Target, a nuclear transport factor 2 family protein from Pseudomonadota: MSSEVSAVEKMLQVYFDGLYEGDTKKLGEAFHPASHLYAAAGDGKATDWPRGEWFKMVEGRPSGKAKGSARADRIVSIDFSGPTTAIAKVECQLPPRYFTDYLTLLKVDGRWQIISKTFHTVTKES

Starting design, a 66-residue minibinder: QRTFADLTPEERRRARRNARLAYDAIRLLLRRGALSRRRARRLVRQVRQAMRDGENPADVLSDLTH

Predicted starting complex, target first:
């Protein structure tokens, strides 16, 4: 159990670094090729981003690192259902945006990977 | 005030690529039922405005693309 927690924490650190750096190679180590991102769109719809489309957006924007944004990553909880299945709640930021992610995780071929990211954004103005 | 005309050739190429990415993303979300027609039209107008203002048009979708 402690080695599985450490493995998930290591993968989540790759996620945080990849996100902050805009590094889709690191993000590809953390996210399964079949993964999707979801959020409420605010018009009664749910956004649905396949990983590949999200990577295009990540590559097309300045990263938090390039902008010198303040970084505050946090693992809130990791909840294991069994040896191959877990959910992590994490927080990160790109001010003025602050994110909470629910990351569902699978262990496939000995590797923990994100299979879905469902997230909520709070924007703090001025 | 910066505008598109004030950008370097490299900055203009990057801006055009980012606008194309934003339009493609809007179409994808609309096709998948993840975006209303009204909001899609508003986002398209915002992409065009960002282009005119010399801003990154992909940032228009930043709340949707974490």
């Amino acid at each position: 159990m402690s080695s599985e927690v450490s493995a998930v924490e290591k993968m989540l650190q790759v996620y945080f670094d990849g996100l902050y750096e805009g590094d889709t190679k690191k993000l590809g180590e953390a996210f399964h090729p079949a993964s999707h991102l979801y959020a409420a769109a605010g018009d009664g719809k749910a956004t649905d981003w396949p990983r590949g489309e999200w990577f295009k957006m990540v590559e097309g924007r300045p990263s938090g690192k390039a902008k010198g944004s303040a970084r505050a990553d946090r693992i809130v909880s990791i909840d294991f259902s069994g040896p191959t299945t877990a959910i992590a709640k994490v927080e990160c930021q790109l001010p003025p945006r602050y994110f909470t992610d629910y990351l569902t995780l699978l262990k496939v071929d000995g590797r923990w990977q994100i299979i879905s990211k469902t997230f909520h954004t709070v924007t703090k103005e001025s | 005030q910066r505008t598109f005309a004030d950008l370097t050739p490299e900055e203009r190429r990057r801006a055009r690529r980012n606008a194309r990415l934003a339009y493609d993303a809007i179409r994808l979300l609309l096709r998948r039922g993840a975006l209303s027609r009204r909001r899609a039209r508003r986002l398209v107008r915002q992409v065009r405005q960002a282009m005119r203002d010399g801003e990154n048009p992909a940032d228009v979708l930043s709340d949707l693309t974490h």

The site ran from a target strand carrying T47, D48 and W49 to a helix carrying E53, K56, M57 and G60. The binder laid its first helix across both, while its last residue, H66, reached target L19, F99, D101, K117 and F119. None of these binders was made or assayed, so all structures and outcomes are computed.

The first variant combined R32V and R39W, and the prediction was impaired binding. In the starting binder, R32 on helix 1 formed a salt bridge with target D48, and R39 on helix 2 hydrogen-bonded to the backbone of target A41. The variant could not be placed reliably on the target. Losing those polar links may have mattered, but neither mutation could be blamed individually.

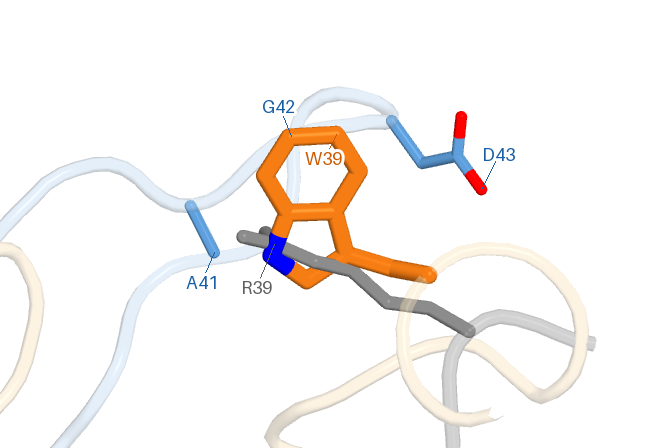
R39W near target A41, G42 and D43, with the old side chain gray, the new one orange and target residues blue. Only one of the repeated predictions is pictured each time, with dashes for its possible hydrogen bonds; the text follows the consensus of the predictions, so the two can differ.

L21I, on helix 1, only matched the starting design in predicted binding. Leucine rested against target K56, and isoleucine touched M57 as well. The extra contact brought no clear benefit, so the starting design remained the current lead.

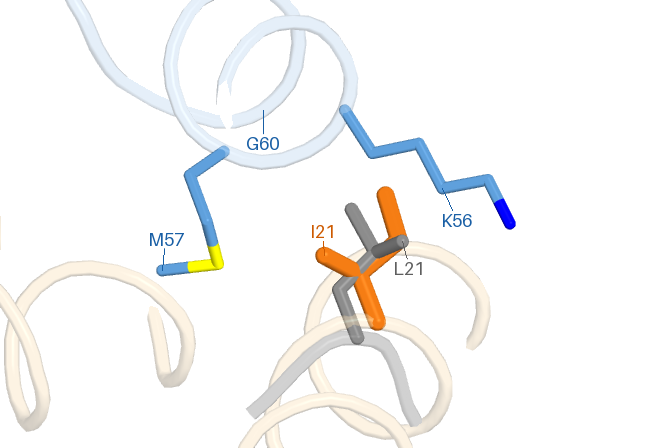
L21I beside target K56, M57 and G60.

With L29M and L61F, the binder was expected to grip about the same. On helix 1, the flexible methionine extended leucine's contact with target W49 to T47 and D48. On helix 3, position 61 switched from target M57 to W49, while binder T65 lost a hydrogen bond to target R61. Gains and losses may have cancelled, and neither mutation was kept.

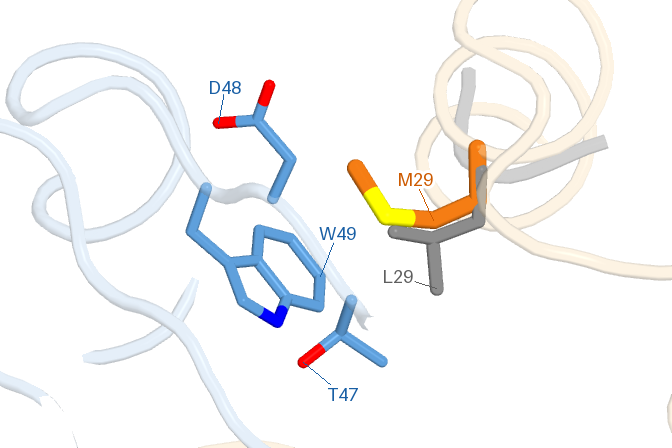
L29M beside target T47, D48 and W49.

For A25K with H66V, modelling gave weaker binding. Binder A25, on helix 1, had sat against target W49, and H66 had combined hydrophobic contacts with hydrogen bonds to target W54, D101 and K117. No dependable bound structure emerged. Lysine might crowd the tryptophan, and valine cannot make histidine's side-chain hydrogen bonds, so either could have been responsible.

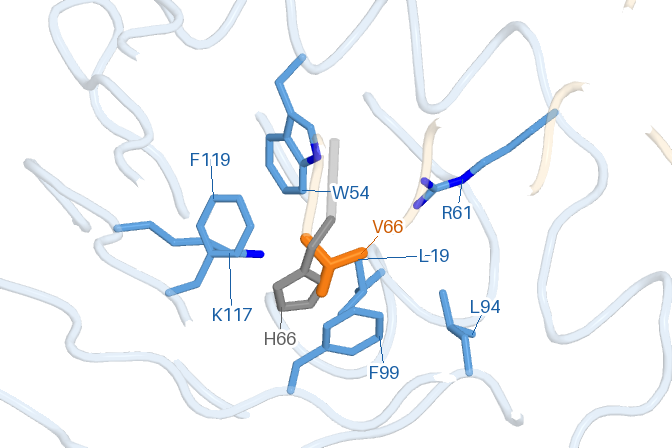
H66V among target L19, W54, F99, K117 and F119.

A58V, on helix 3, outperformed the current lead by a large predicted margin. Alanine had only grazed target M57 and G60, whereas valine settled against both. Its two extra methyl groups probably filled a gap over the target helix, where glycine leaves the backbone exposed. Binder A25 also gained contact with target M57, and binder S62 a backbone hydrogen bond to target R97, although binder L61 left M57 and T65 lost a hydrogen bond to target R61. This variant became the current lead.

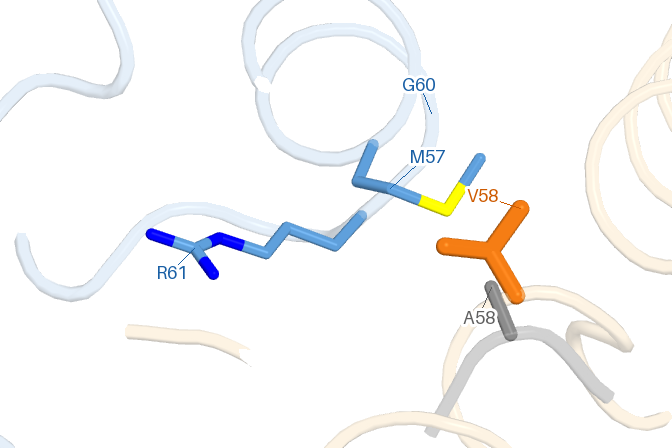
A58V beside target M57, G60 and R61.

With L29F and R32F, the modelled grip was far worse. Binder F29 touched target T47 as well as W49, but F32 merely leaned on target D48, giving up arginine's salt bridge and its contact with P50. Binder A25 also lost target M57. An aromatic ring is a poor partner for a carboxylate, though added bulk at either position could also have hurt.

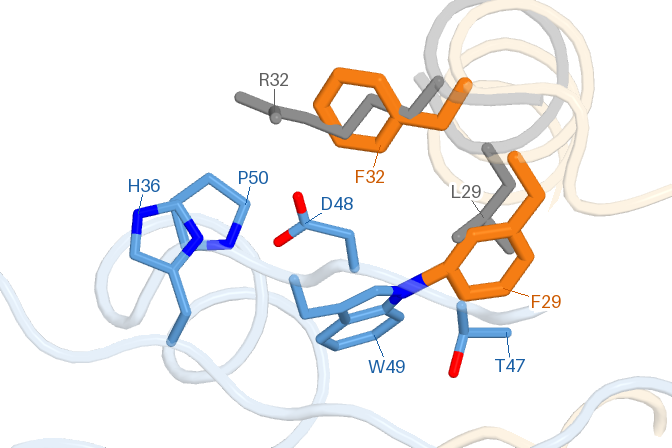
L29F and R32F near target T47, D48, W49 and P50.

The computed result for S62A, on helix 3, was improved binding, and the mutation was carried forward. Serine's backbone had hydrogen-bonded to target R97, which alanine hardly reached, while binder N18 gained contact with target G60. These contacts do not really explain the gain. Alanine's greater preference for helices is one possible reason.

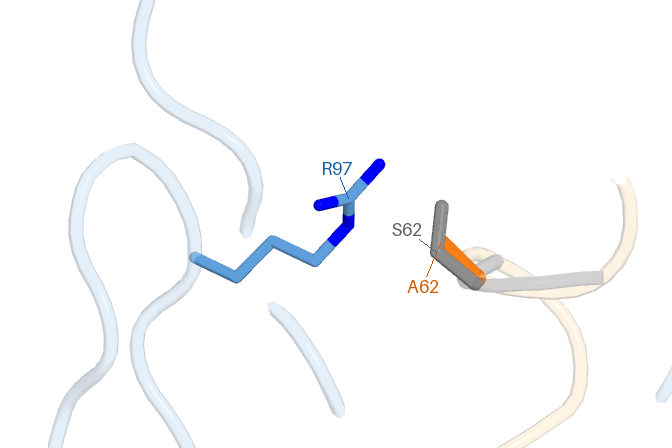
S62A beside target R97.

L28V left the current lead as the better predicted binder. Both side chains touched target E53 from helix 1, so the contacts offer no explanation. Valine is shorter and less comfortable in a helix, which may have counted against it here.

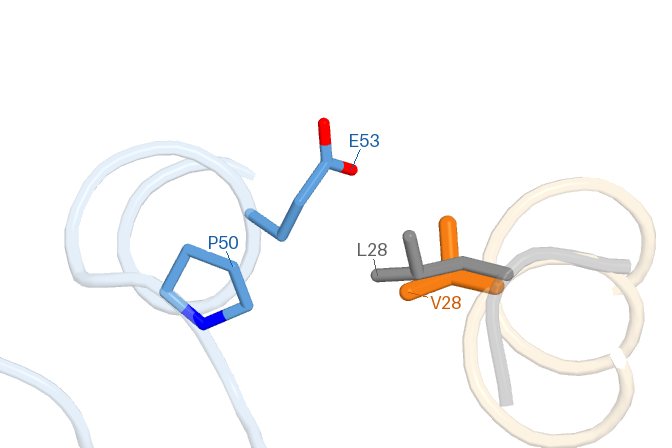
L28V beside target P50 and E53.

With A34Y, in the loop after helix 1, the binder was predicted to hold on far less well. Alanine had touched target T47, while tyrosine spread over A46, T47 and D48 and hydrogen-bonded to D48. New contacts appeared elsewhere too, but binder R32 lost its salt bridge to target D48 and its contact with P50, and binder N18 no longer lay against target G60. The large ring probably displaced interactions worth more than those it added.

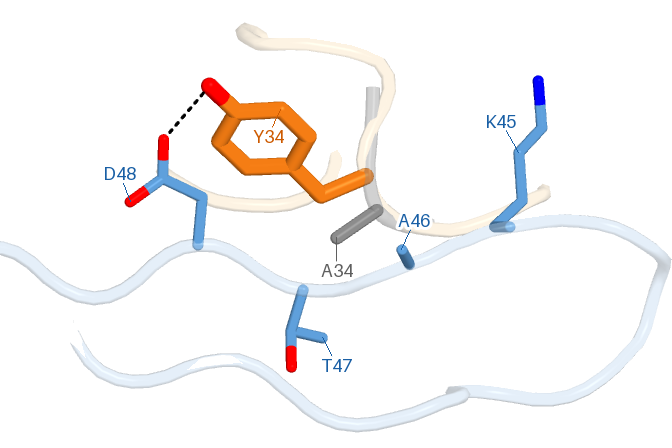
A34Y along target K45, A46, T47 and D48.

Modelling of A25G showed impaired binding. Alanine's methyl group had nestled against target W49 and M57, while glycine scarcely met W49. Binder N56 and D59 picked up target P62, but that apparently did not make up for an emptied hydrophobic spot and perhaps a floppier helix. Alanine stayed.

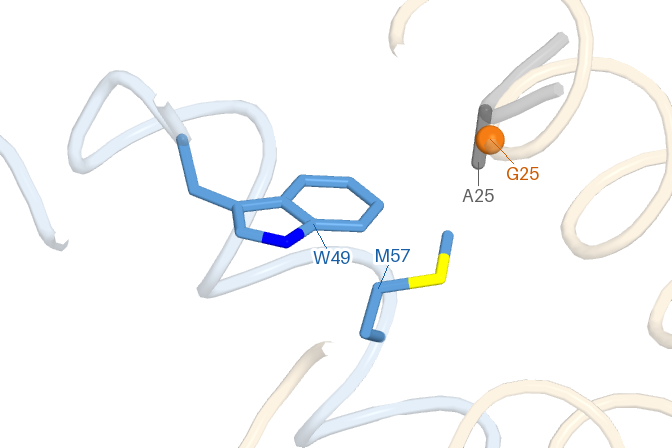
A25G beside target W49 and M57.

R32N with A34S beat the current lead in predicted binding and replaced it. Arginine's salt bridge to target D48 and contact with P50 disappeared, but both new residues hydrogen-bonded to the D48 backbone, and serine kept alanine's contact with target T47. Binder L28 now reached target P50, and the backbone of binder A62 bonded to target R97. Short polar side chains seem well suited to this strand, though the credit belongs to the pair.

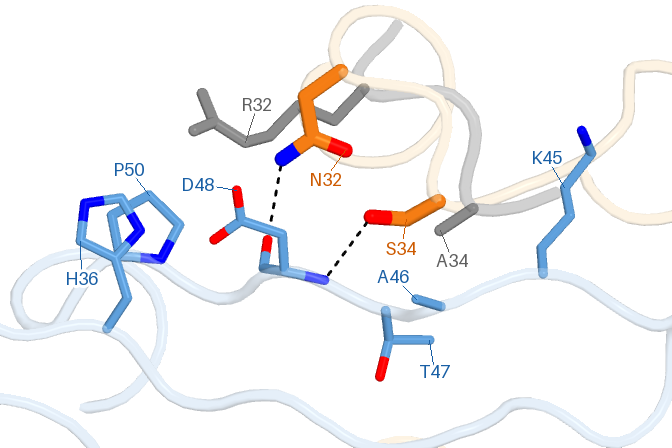
R32N and A34S near target A46, T47, D48 and P50.

With N32D, the expected grip weakened. Asparagine's hydrogen bond to the target D48 backbone was lost, and aspartate found no lasting partner. The two are nearly the same size, which points to chemistry: aspartate lacks the amide donor and brings a negative charge toward an acidic residue. Asparagine was retained.

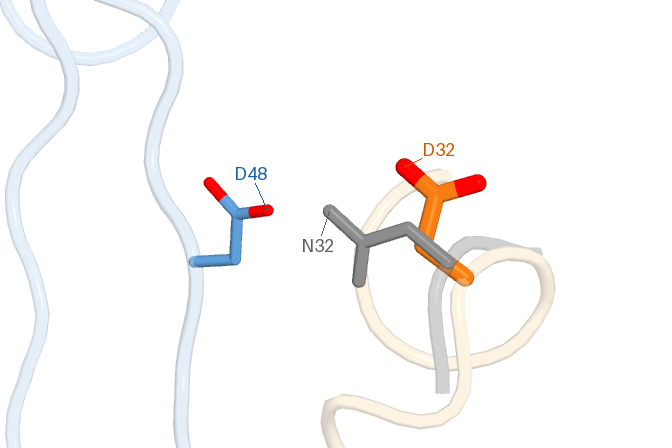
N32D beside target D48.

The prediction for L21I together with A25G was essentially unaltered binding, and the pair was not adopted. Glycine again lost target M57 and only brushed W49, while isoleucine added M57 to leucine's contact with K56. Binder L61 also reached M57. Since A25G alone had hurt an earlier lead, these neighbors may have compensated by covering the methionine, although the background had changed too.

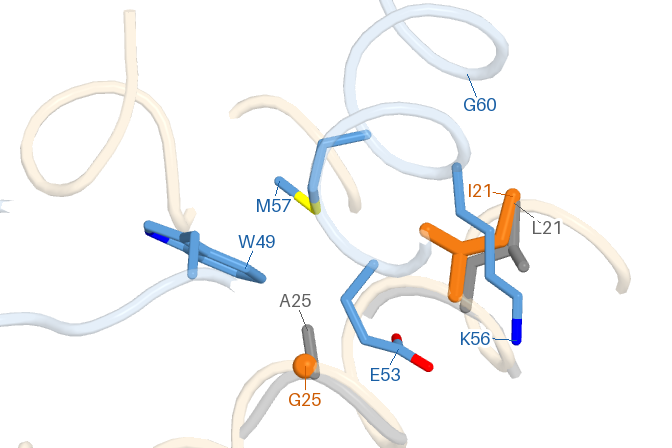
L21I and A25G near target W49, E53, K56 and M57.

L64T, at the end of helix 3, drew level with the current lead in computed binding and was not kept. Both residues hydrogen-bonded to target W49 through their own backbone, which probably explains the tolerance. Additional contacts with W49 from binder T64 and L61 gave no evident advantage.

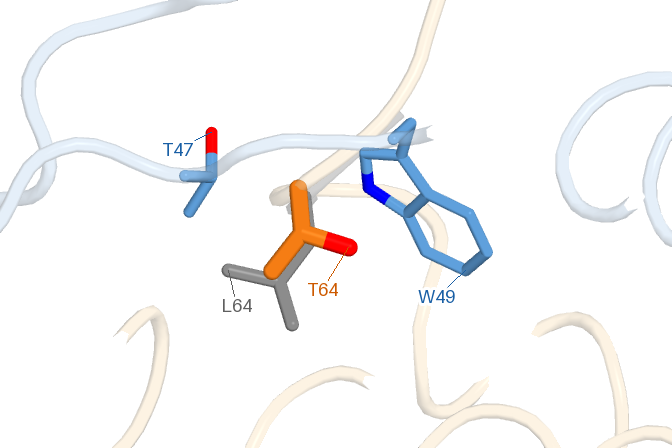
L64T beside target T47 and W49.

With L35S and V58Y, the binder gripped far worse in the prediction. Loop position 35 was marginal before and after, skimming target K45 and then D43 as well. Valine had fitted against target M57, G60 and R61; tyrosine lost R61, despite adding a hydrogen bond to the M57 backbone. Binder A25 and A62 also lost their links to target M57 and R97, respectively. An oversized ring seems the likelier cause, but L35S was never tried separately.

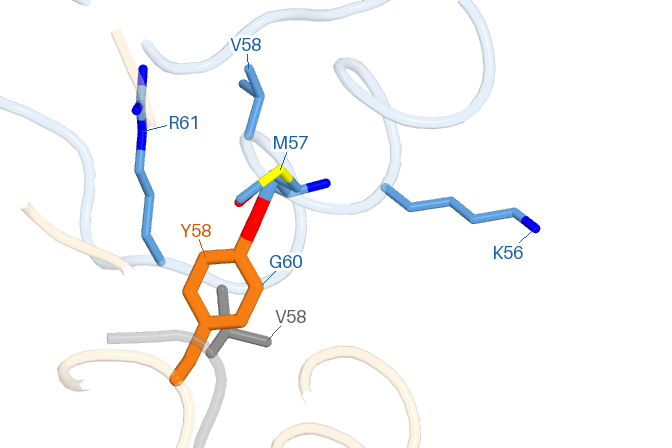
V58Y beside target K56, M57, G60 and R61.

For V58S, the computed outcome was poorer binding. Valine's contacts with target M57, G60 and R61 shrank to a faint touch on G60. Like the original alanine, serine was probably too small to fill the space, and it is polar besides.

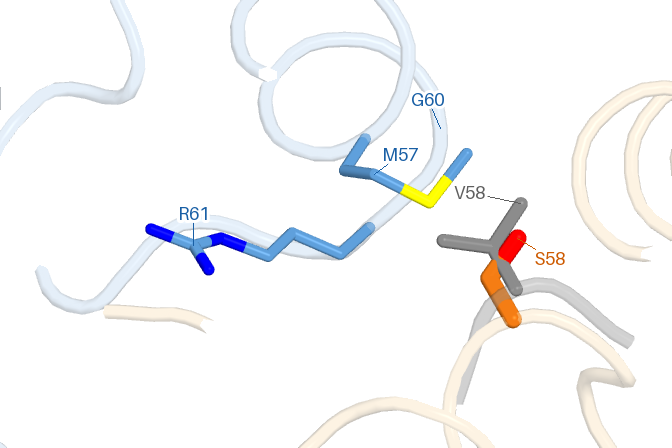
V58S beside target M57, G60 and R61.

The best design overall carried R32N, A34S, A58V and S62A. It was predicted to bind far better than the start, with a confidently modelled interface.

Final sequence: QRTFADLTPEERRRARRNARLAYDAIRLLLRNGSLSRRRARRLVRQVRQAMRDGENPVDVLADLTH

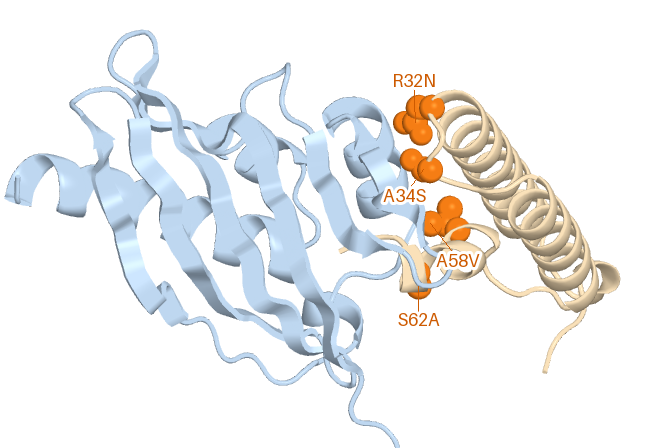
The final complex, with the target pale blue, the binder pale orange and side chains that differ from the start as orange spheres.

Taken together, the predictions favored compact hydrophobic side chains against target W49, M57 and G60. Valine at binder position 58 had the strongest support, alongside alanine at 25, and leucine was preferred to valine at 28, near target P50 and E53. Along the target strand at T47 and D48, they favored binder N32 and S34, a small, neutral pair that hydrogen-bonded to the backbone. Alanine beat serine at 62 for less clear reasons. Binder H66 remained extensively engaged around target F99, D101, K117 and F119, though it was never mutated alone, while positions 21 and 64 tolerated the substitutions tried.

The predictions disfavored a negative charge at binder position 32, tyrosine at 34, serine at 58 and glycine at 25 on its own. Paired mutations that put aromatic rings at 29 and 32, or at 58, also fared badly. At this site, a side chain that fitted without disturbing its neighbors appeared to matter more than one that simply touched more of the target.